The target is bacterial UTP--glucose-1-phosphate uridylyltransferase.

Target sequence: MSVKKAVIAVAGYGTRFLPATKAVPKEMLSVVNKPIVQHLVEEAVQSGIEDIILVTRSGSQAISDHFDSSRELEVHLEAQGKMDYCKIVQDIPKLASFAFVRQARHLPYGNGTPLLAARSFINPDEPIAFMFGDDLVLSETPCLKQLIDVYEKHQPAAVVAFQDVPREEVCHYGSPRMKPNTDPPEIEMIIEKPKPEEAPSTLAQLGRFILTPRVIDILETMGPRTGGELYLTDAIDILCKEHRVIAHTIEGHWHTTGDPLRYLITNVEYAVRDPDVGPGFVSYLKERFG

Starting minibinder sequence: SLRDELREILENQFGIDPDSEDFGFDGMDDFEQFLVAQWAFMHSWQAAGSAEEFFSNPKRRRVFKVLVDMLFDLFQEYS

Co-folded model of the target and the binder:
């Protein structure tokens, strides 16, 4: 079954960016010249996704407005003879078929929760792509395309993306142990945020997944940890004991926007590689720093 | 200063009063002002329509210079 629908989790509060994110979701902050969320949408579309469900924070309209038609702006740009900008504005809503789902306040807090919020819009047998709102990937083949290709070839219950990280950083992420003698590698178990000495590997889970609906059923049944969050990693740990779950080590570079320093680093890495901005950016750096 | 450069860009290129009640530029911290520079770059880039038109215009290059310099000042603050 082909993967044509994606769920993008953009419901976080962005507290590490306060006060900048008081009124604006962190996913509307720009990397180079586009909001983070638009980079994610473009990756999904380049991977063959046609339908995108954006799961947004209750009380915020910024993301939905970005992907909606802006007829007043279009009329203004036309009146000024700025047809190229009018086309740019007109094309954003046409990137995909969009649905916007507000993450209800009564749902448990956690990175699995956007899937619960979106479940009514996912068909019973439909595989979906799932993306975290603060993970960007620079790659020749789009990261989500890499996972879709693995899913289409092997038909597992899920495909989960990983990148090697320093062992001291593994504690921030889900980390797997692989079943022996599996190719492509299959997850035997996965632990969310293990202590470094307890980490089963140096692979860190990033926010790119191909999921079958079984994972949503598991999330609904398991609930959040006592006093804690509803972690997608915990549902994947249950799933991999029932069905094949393939681990895909990405070809490319994972760039998080999860805190201000990493956000700045991501802007540099994206700018130097951008075909339009990059040459001017590199030229200025050489002139400035020399 | 880079703050003074950005204030001048906002006033002269965008017609924005940096001291207005709705903006409050001097009340912003360094990261917030960097985001304003990023906004100015994004709009100046879009108005140019191409990289060639952008980098050939002294006013647009000034926006770009301020953005890059603020970026590296923040790296020094966070390192």
């Amino acid at each position: 079954m082909s993967v044509k629908k994606a769920v993008i989790a953009v419901a976080g509060y962005g507290t590490r960016f306060l006060p900048a994110t008081k009124a604006v979701p962190k996913e509307m902050l720009s990397v180079v010249n586009k909001p983070i969320v638009q980079h994610l949408v473009e990756e999904a579309v380049q991977s063959g996704i046609e339908d995108i469900i954006l799961v947004t924070r209750s009380g915020s309209q910024a993301i939905s407005d970005h992907f909606d038609s802006s007829r007043e702006l279009e009329v203004h740009l036309e009146a000024q003879g700025k047809m190229d900008y009018c086309k740019i504005v007109q094309d954003i809503p046409k990137l995909a078929s969009f649905a916007f789902v507000r993450q209800a306040r009564h749902l448990p807090y956690g990175n699995g929760t956007p899937l619960l919020a979106a479940r009514s819009f996912i068909n019973p047998d439909e595989p979906i792509a799932f993306m975290f709102g603060d993970d960007l990937v620079l790659s020749e083949t789009p990261c989500l395309k890499q996972l879709i290709d693995v899913y289409e070839k092997h038909q597992p219950a899920a495909v989960v993306a990983f990148q090697d990280v320093p062992r001291e950083e593994v504690c921030h992420y889900g980390s797997p142990r692989m079943k022996p003698n599996t190719d492509p590698p299959e997850i035997e178990m996965i632990i969310e945020k293990p202590k470094p000495e307890e980490a089963p590997s140096t692979l860190a889970q990033l926010g790119r997944f191909i999921l079958t609906p079984r994972v949503i059923d598991i999330l609904e049944t398991m609930g959040p940890r006592t006093g804690g969050e509803l972690y997608l990693t915990d549902a994947i740990d249950i799933l991999c004991k029932e069905h094949r779950v393939i681990a895909h080590t990405i070809e490319g570079h994972w760039h998080t926007t999860g805190d201000p320093l990493r956000y700045l680093i991501t802007n540099v890495e994206y700018a130097v590689r951008d075909p339009d901005v990059g040459p001017g950016f590199v030229s200025y750096l050489k002139e400035r720093f020399g | 200063s880079l703050r003074d450069e950005l204030r001048e860009i906002l006033e002269n290129q965008f017609g924005i009063d940096p001291d207005s009640e709705d903006f409050g530029f001097d009340g912003m911290d360094d990261f917030e002002q960097f985001l304003v520079a990023q906004w100015a770059f994004m709009h100046s880039w879009q108005a140019a329509g191409s990289a060639e038109e952008f980098f050939s215009n002294p006013k647009r290059r000034r926006v770009f210079k301020v953005l890059v310099d603020m970026l590296f000042d923040l790296f020094q603050e966070y390192s």

All structures and substitution effects here are computed predictions, not measurements.

## Candidate 1

Problem: What does Gln46Asn do in the binder's helix 2?

Solution: Predicted affinity decreases, so the starting design remains the baseline. Gln46 rests against target Tyr85 and hydrogen-bonds to it through the backbone. The shorter asparagine may reach less well, but this candidate cannot be placed reliably on the target.

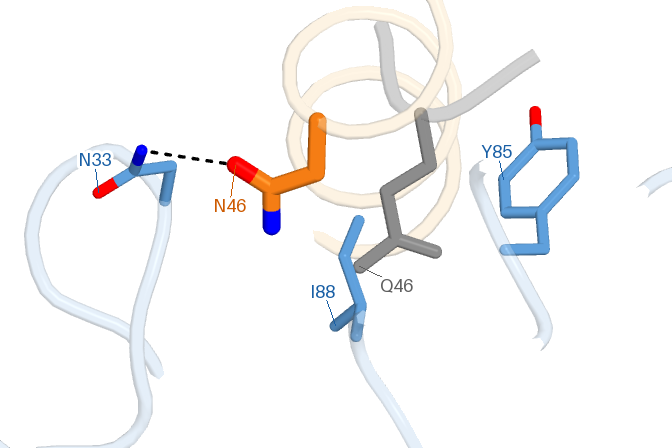
Gln46Asn near target Tyr85, with the old side chain gray, the new one orange and target residues blue. Each close-up shows one of several predicted models, with close polar atoms joined by dashes; a bond that most other predictions lack is treated as absent in the text.

## Candidate 2

Problem: How does Ala51His fare in binder helix 3?

Solution: It ranks far worse and is dropped. Ala51 only grazes target Asp276. A histidine ring may not fit there, though the modelled complex is too uncertain to show this.

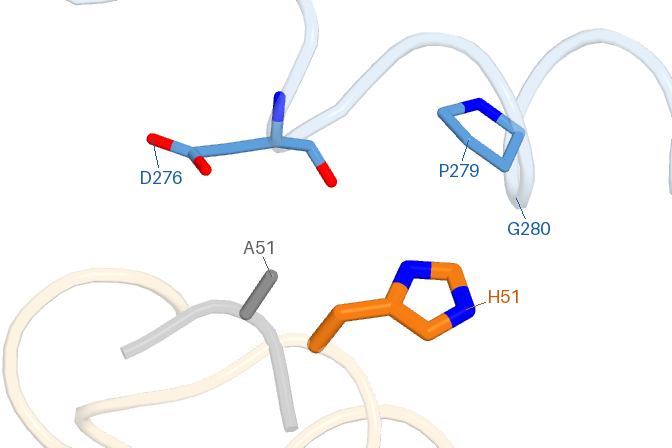
Ala51His beside target Asp276, Pro279 and Gly280.

## Candidate 3

Problem: What follows from Glu32Asp in binder helix 2?

Solution: Predicted binding is much weaker, and Glu32 stays. Glutamate lies against target Pro19 and Ala20, while the aspartate variant has no dependable binding geometry. Both are acidic, so chain length probably matters.

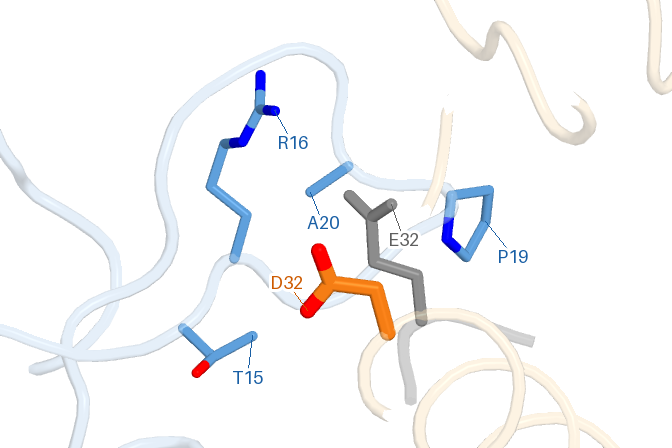
Glu32Asp near target Pro19 and Ala20.

## Candidate 4

Problem: How does Leu67Trp in binder helix 4 compare?

Solution: Predicted affinity increases, making this the baseline. Leu67 has no lasting target contact, whereas the larger tryptophan reaches target Val32 and Phe281, plausibly filling a hydrophobic gap. Binder Gln38 and Phe41 also gain contact with target Val32, and binder Trp45 with target Asn33, although binder Gln46 and Ala47 lose their backbone hydrogen bonds to target Tyr85.

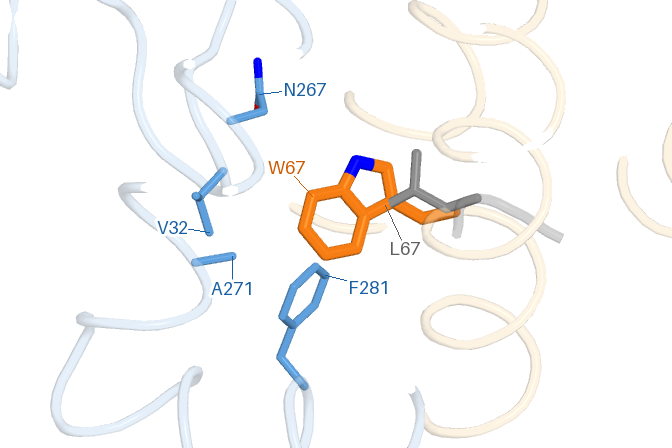
Leu67Trp with target Val32 and Phe281.

## Candidate 5

Problem: What does reversing a charge with Lys65Glu do in binder helix 4?

Solution: The candidate ranks better and becomes the baseline, with Trp67 retained. Both side chains lean on target Tyr284, so the contacts do not explain the gain. An electrostatic effect is possible.

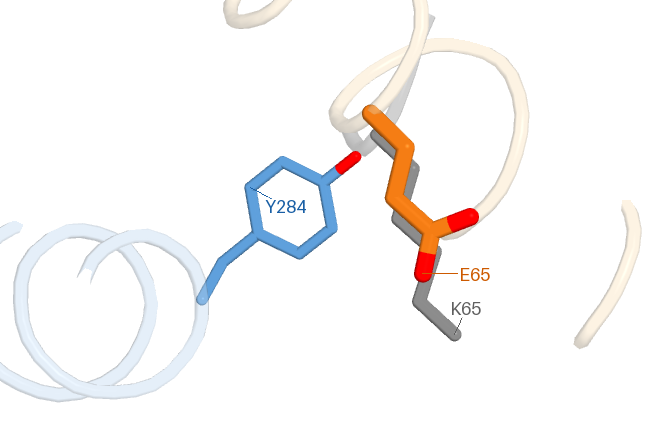
Lys65Glu beside target Tyr284.

## Candidate 6

Problem: What is the effect of Leu74Tyr in binder helix 4?

Solution: This is expected to be a much weaker binder, so Leu74 stays. Either residue touches target Leu264, but with tyrosine here, binder Tyr78 loses contact with target Pro260 and Leu264. The bulkier ring may displace this neighbor one helical turn away.

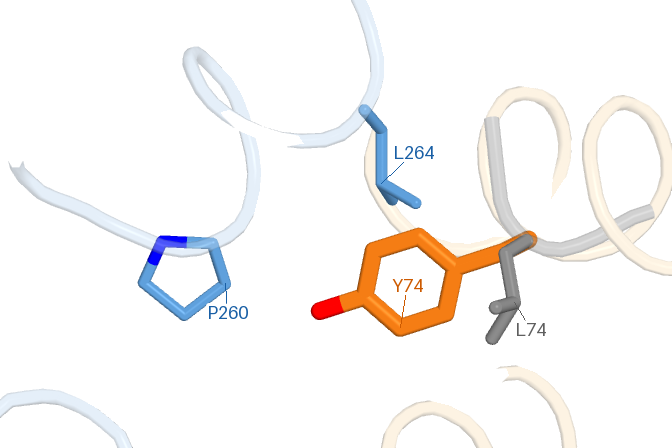
Leu74Tyr with target Pro260 and Leu264.

## Candidate 7

Problem: How does Glu65Val fare in binder helix 4?

Solution: Predicted binding is weaker, and Glu65 is kept. Valine still meets target Tyr284. Since glutamate outranks both lysine and valine, its negative charge may help; valine also tends to suit helices poorly.

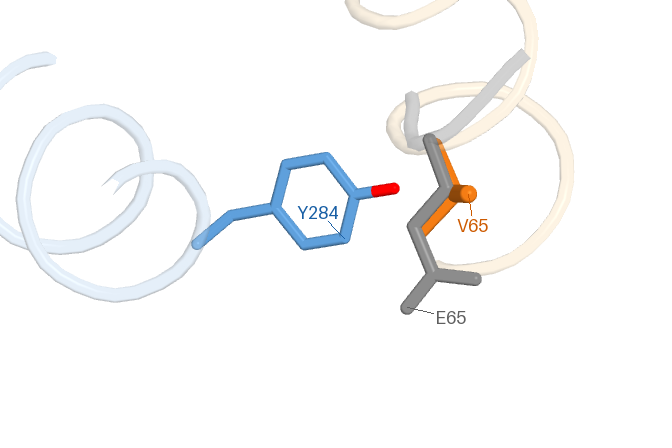
Glu65Val beside target Tyr284.

## Candidate 8

Problem: What happens with Phe34Leu in binder helix 2?

Solution: Predicted affinity is essentially unchanged, and the baseline stands. Phe34 sits against target Tyr263 and Leu264, while leucine only brushes the latter. The ring's extra packing seems to contribute little.

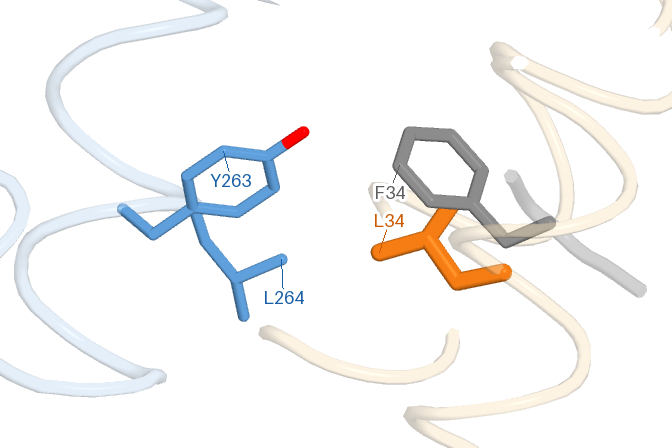
Phe34Leu near target Tyr263 and Leu264.

## Candidate 9

Problem: Where does Tyr78Glu in binder helix 4 rank?

Solution: It ranks worse and is set aside. Tyr78 covers target Pro260, Leu261 and Leu264, but glutamate merely skims the leucines. A charged group is probably a poor replacement for a ring on this nonpolar patch.

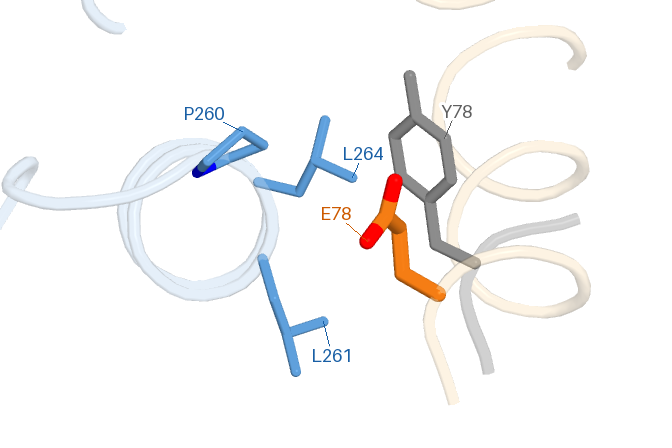
Tyr78Glu with target Pro260, Leu261 and Leu264.

## Candidate 10

Problem: What does Val36Tyr do in binder helix 2?

Solution: The ranking is about the same, so Val36 remains. Valine touches target Leu18, whereas tyrosine, despite its size, finds no consistent partner. That contact appears dispensable.

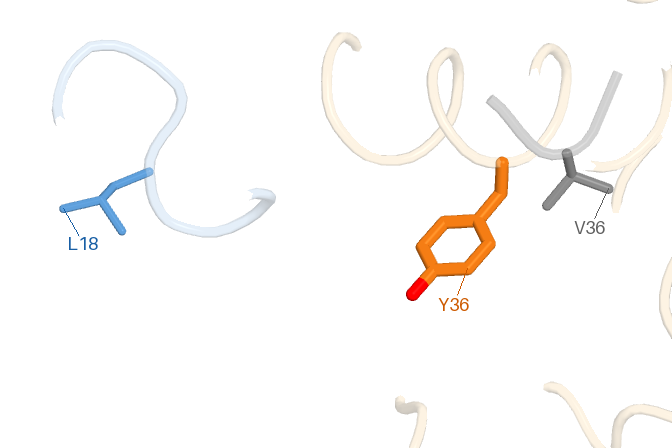
Val36Tyr near target Leu18.

## Candidate 11

Problem: How does Phe23Val in a binder loop compare?

Solution: Predicted binding holds about level, and Phe23 stays. The smaller valine gives up the contact with target Leu18, and binder Glu65 now lies near the similarly charged target Glu287. Together these changes seem to cost little.

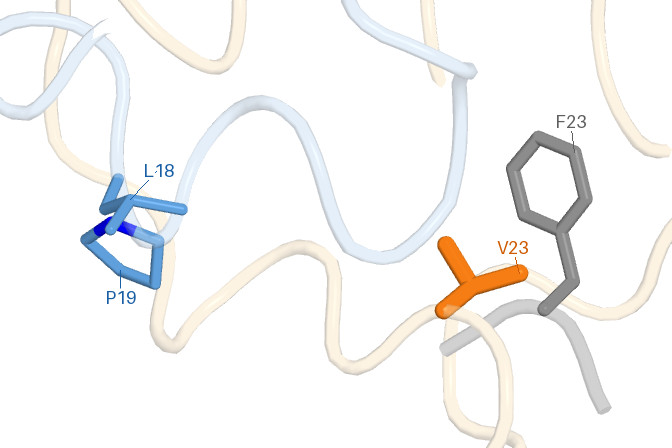
Phe23Val near target Leu18 and Pro19.

## Candidate 12

Problem: What follows from Val36Leu in binder helix 2?

Solution: Expected affinity is similar, leaving the baseline in place. Like tyrosine, leucine loses valine's contact with target Leu18, again suggesting that this spot matters little.

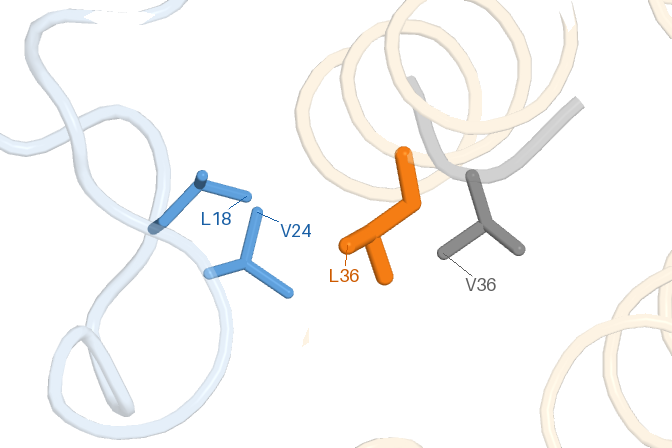
Val36Leu with target Leu18 and Val24.

## Candidate 13

Problem: What is the effect of Gln38Asn in binder helix 2?

Solution: It roughly ties with the baseline and is not adopted. Gln38 touches target Ser30 and hydrogen-bonds to the target's Val32 backbone and Asn267. The shorter amide bonds instead to target Ser30 and Tyr263, while binder Met42 gains contact with that serine. One polar network apparently compensates for the other.

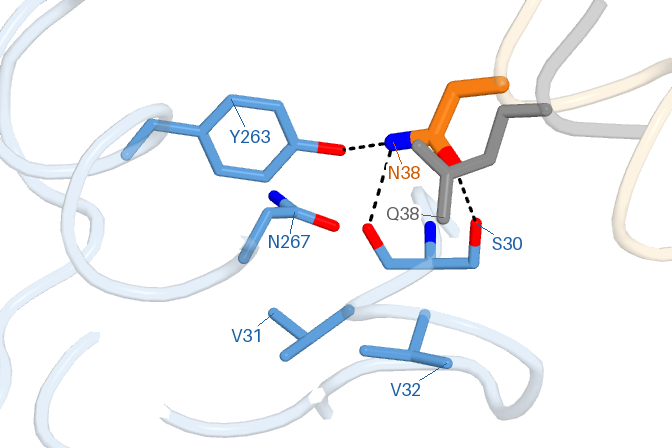
Gln38Asn among target Ser30, Val32, Tyr263 and Asn267.

## Candidate 14

Problem: How does Phe75Leu fare in binder helix 4?

Solution: Predicted binding is stronger, and Leu75 joins the baseline. Leucine keeps phenylalanine's contacts with target Leu264 and Ile265 but gives up Leu261 and Val268. Meanwhile, binder Phe31 gains contact with target Ala20 and Leu264, so the smaller side chain may let the binder settle more snugly.

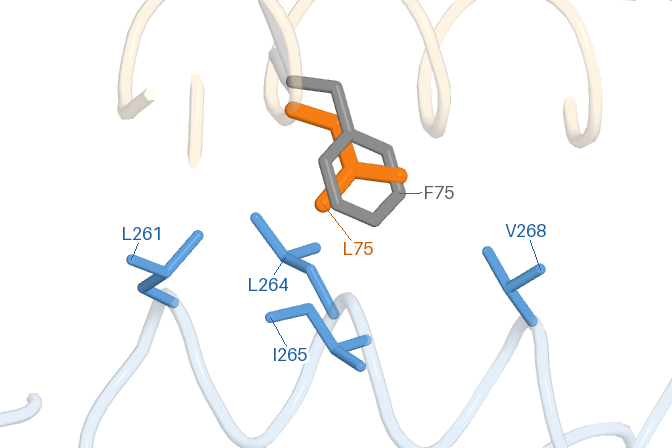
Phe75Leu with target Leu261, Leu264, Ile265 and Val268.

## Candidate 15

Problem: What happens with Phe31Ser in binder helix 2?

Solution: Predicted affinity decreases, so Phe31 is retained. Its ring nestles among target Phe17, Ala20, Pro260, Tyr263 and Leu264. Small, polar serine keeps no stable contact, probably leaving this hydrophobic pocket unfilled.

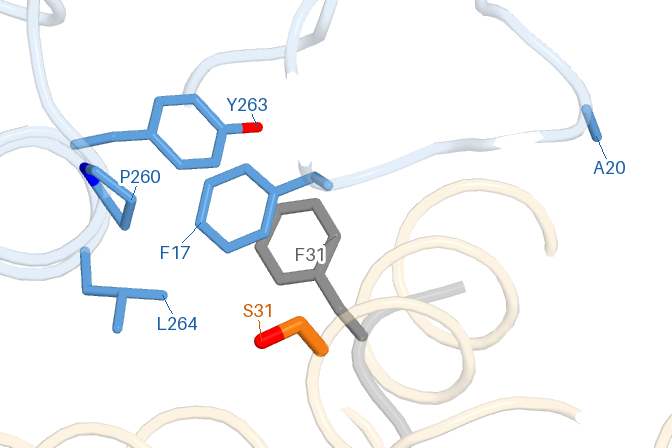
Phe31Ser among target Phe17, Ala20, Pro260, Tyr263 and Leu264.

## What the predictions favor

The best design combines Leu67Trp, Lys65Glu and Phe75Leu. It ranks far better than the start, and its interface is modelled with confidence.

Final sequence: SLRDELREILENQFGIDPDSEDFGFDGMDDFEQFLVAQWAFMHSWQAAGSAEEFFSNPKRRRVFEVWVDMLFDLLQEYS

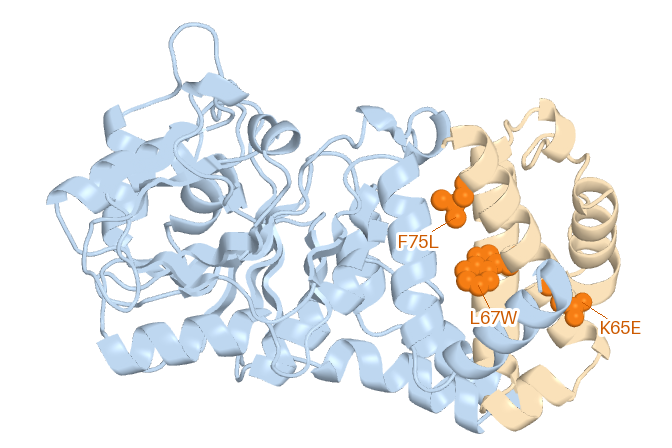
The final complex, with the target pale blue, the binder pale orange and side chains that differ from the start as orange spheres.

The predictions favor a largely hydrophobic interface carried by binder helices 2 and 4. Large rings suit binder position 31, beside target Phe17 and Tyr263; position 67, against target Val32 and Phe281; and position 78, over target Pro260, Leu261 and Leu264. At binder positions 74 and 75, leucine is preferred to the aromatic alternatives tried. Binder Trp45, Leu71 and Phe72 add packing, and binder Asp69 forms a salt bridge with target Arg288, though no candidate tests these.

Among the binder's polar residues, the predictions favor glutamate at 32 and 65 and glutamine at 46, while either amide serves at 38. Positions 23, 34 and 36 tolerate the substitutions tried. The changes to avoid are shortening the side chain at 32 or 46, adding a bulky ring at 51 or 74, and trading the ring at 31 or 78 for a small polar or charged group.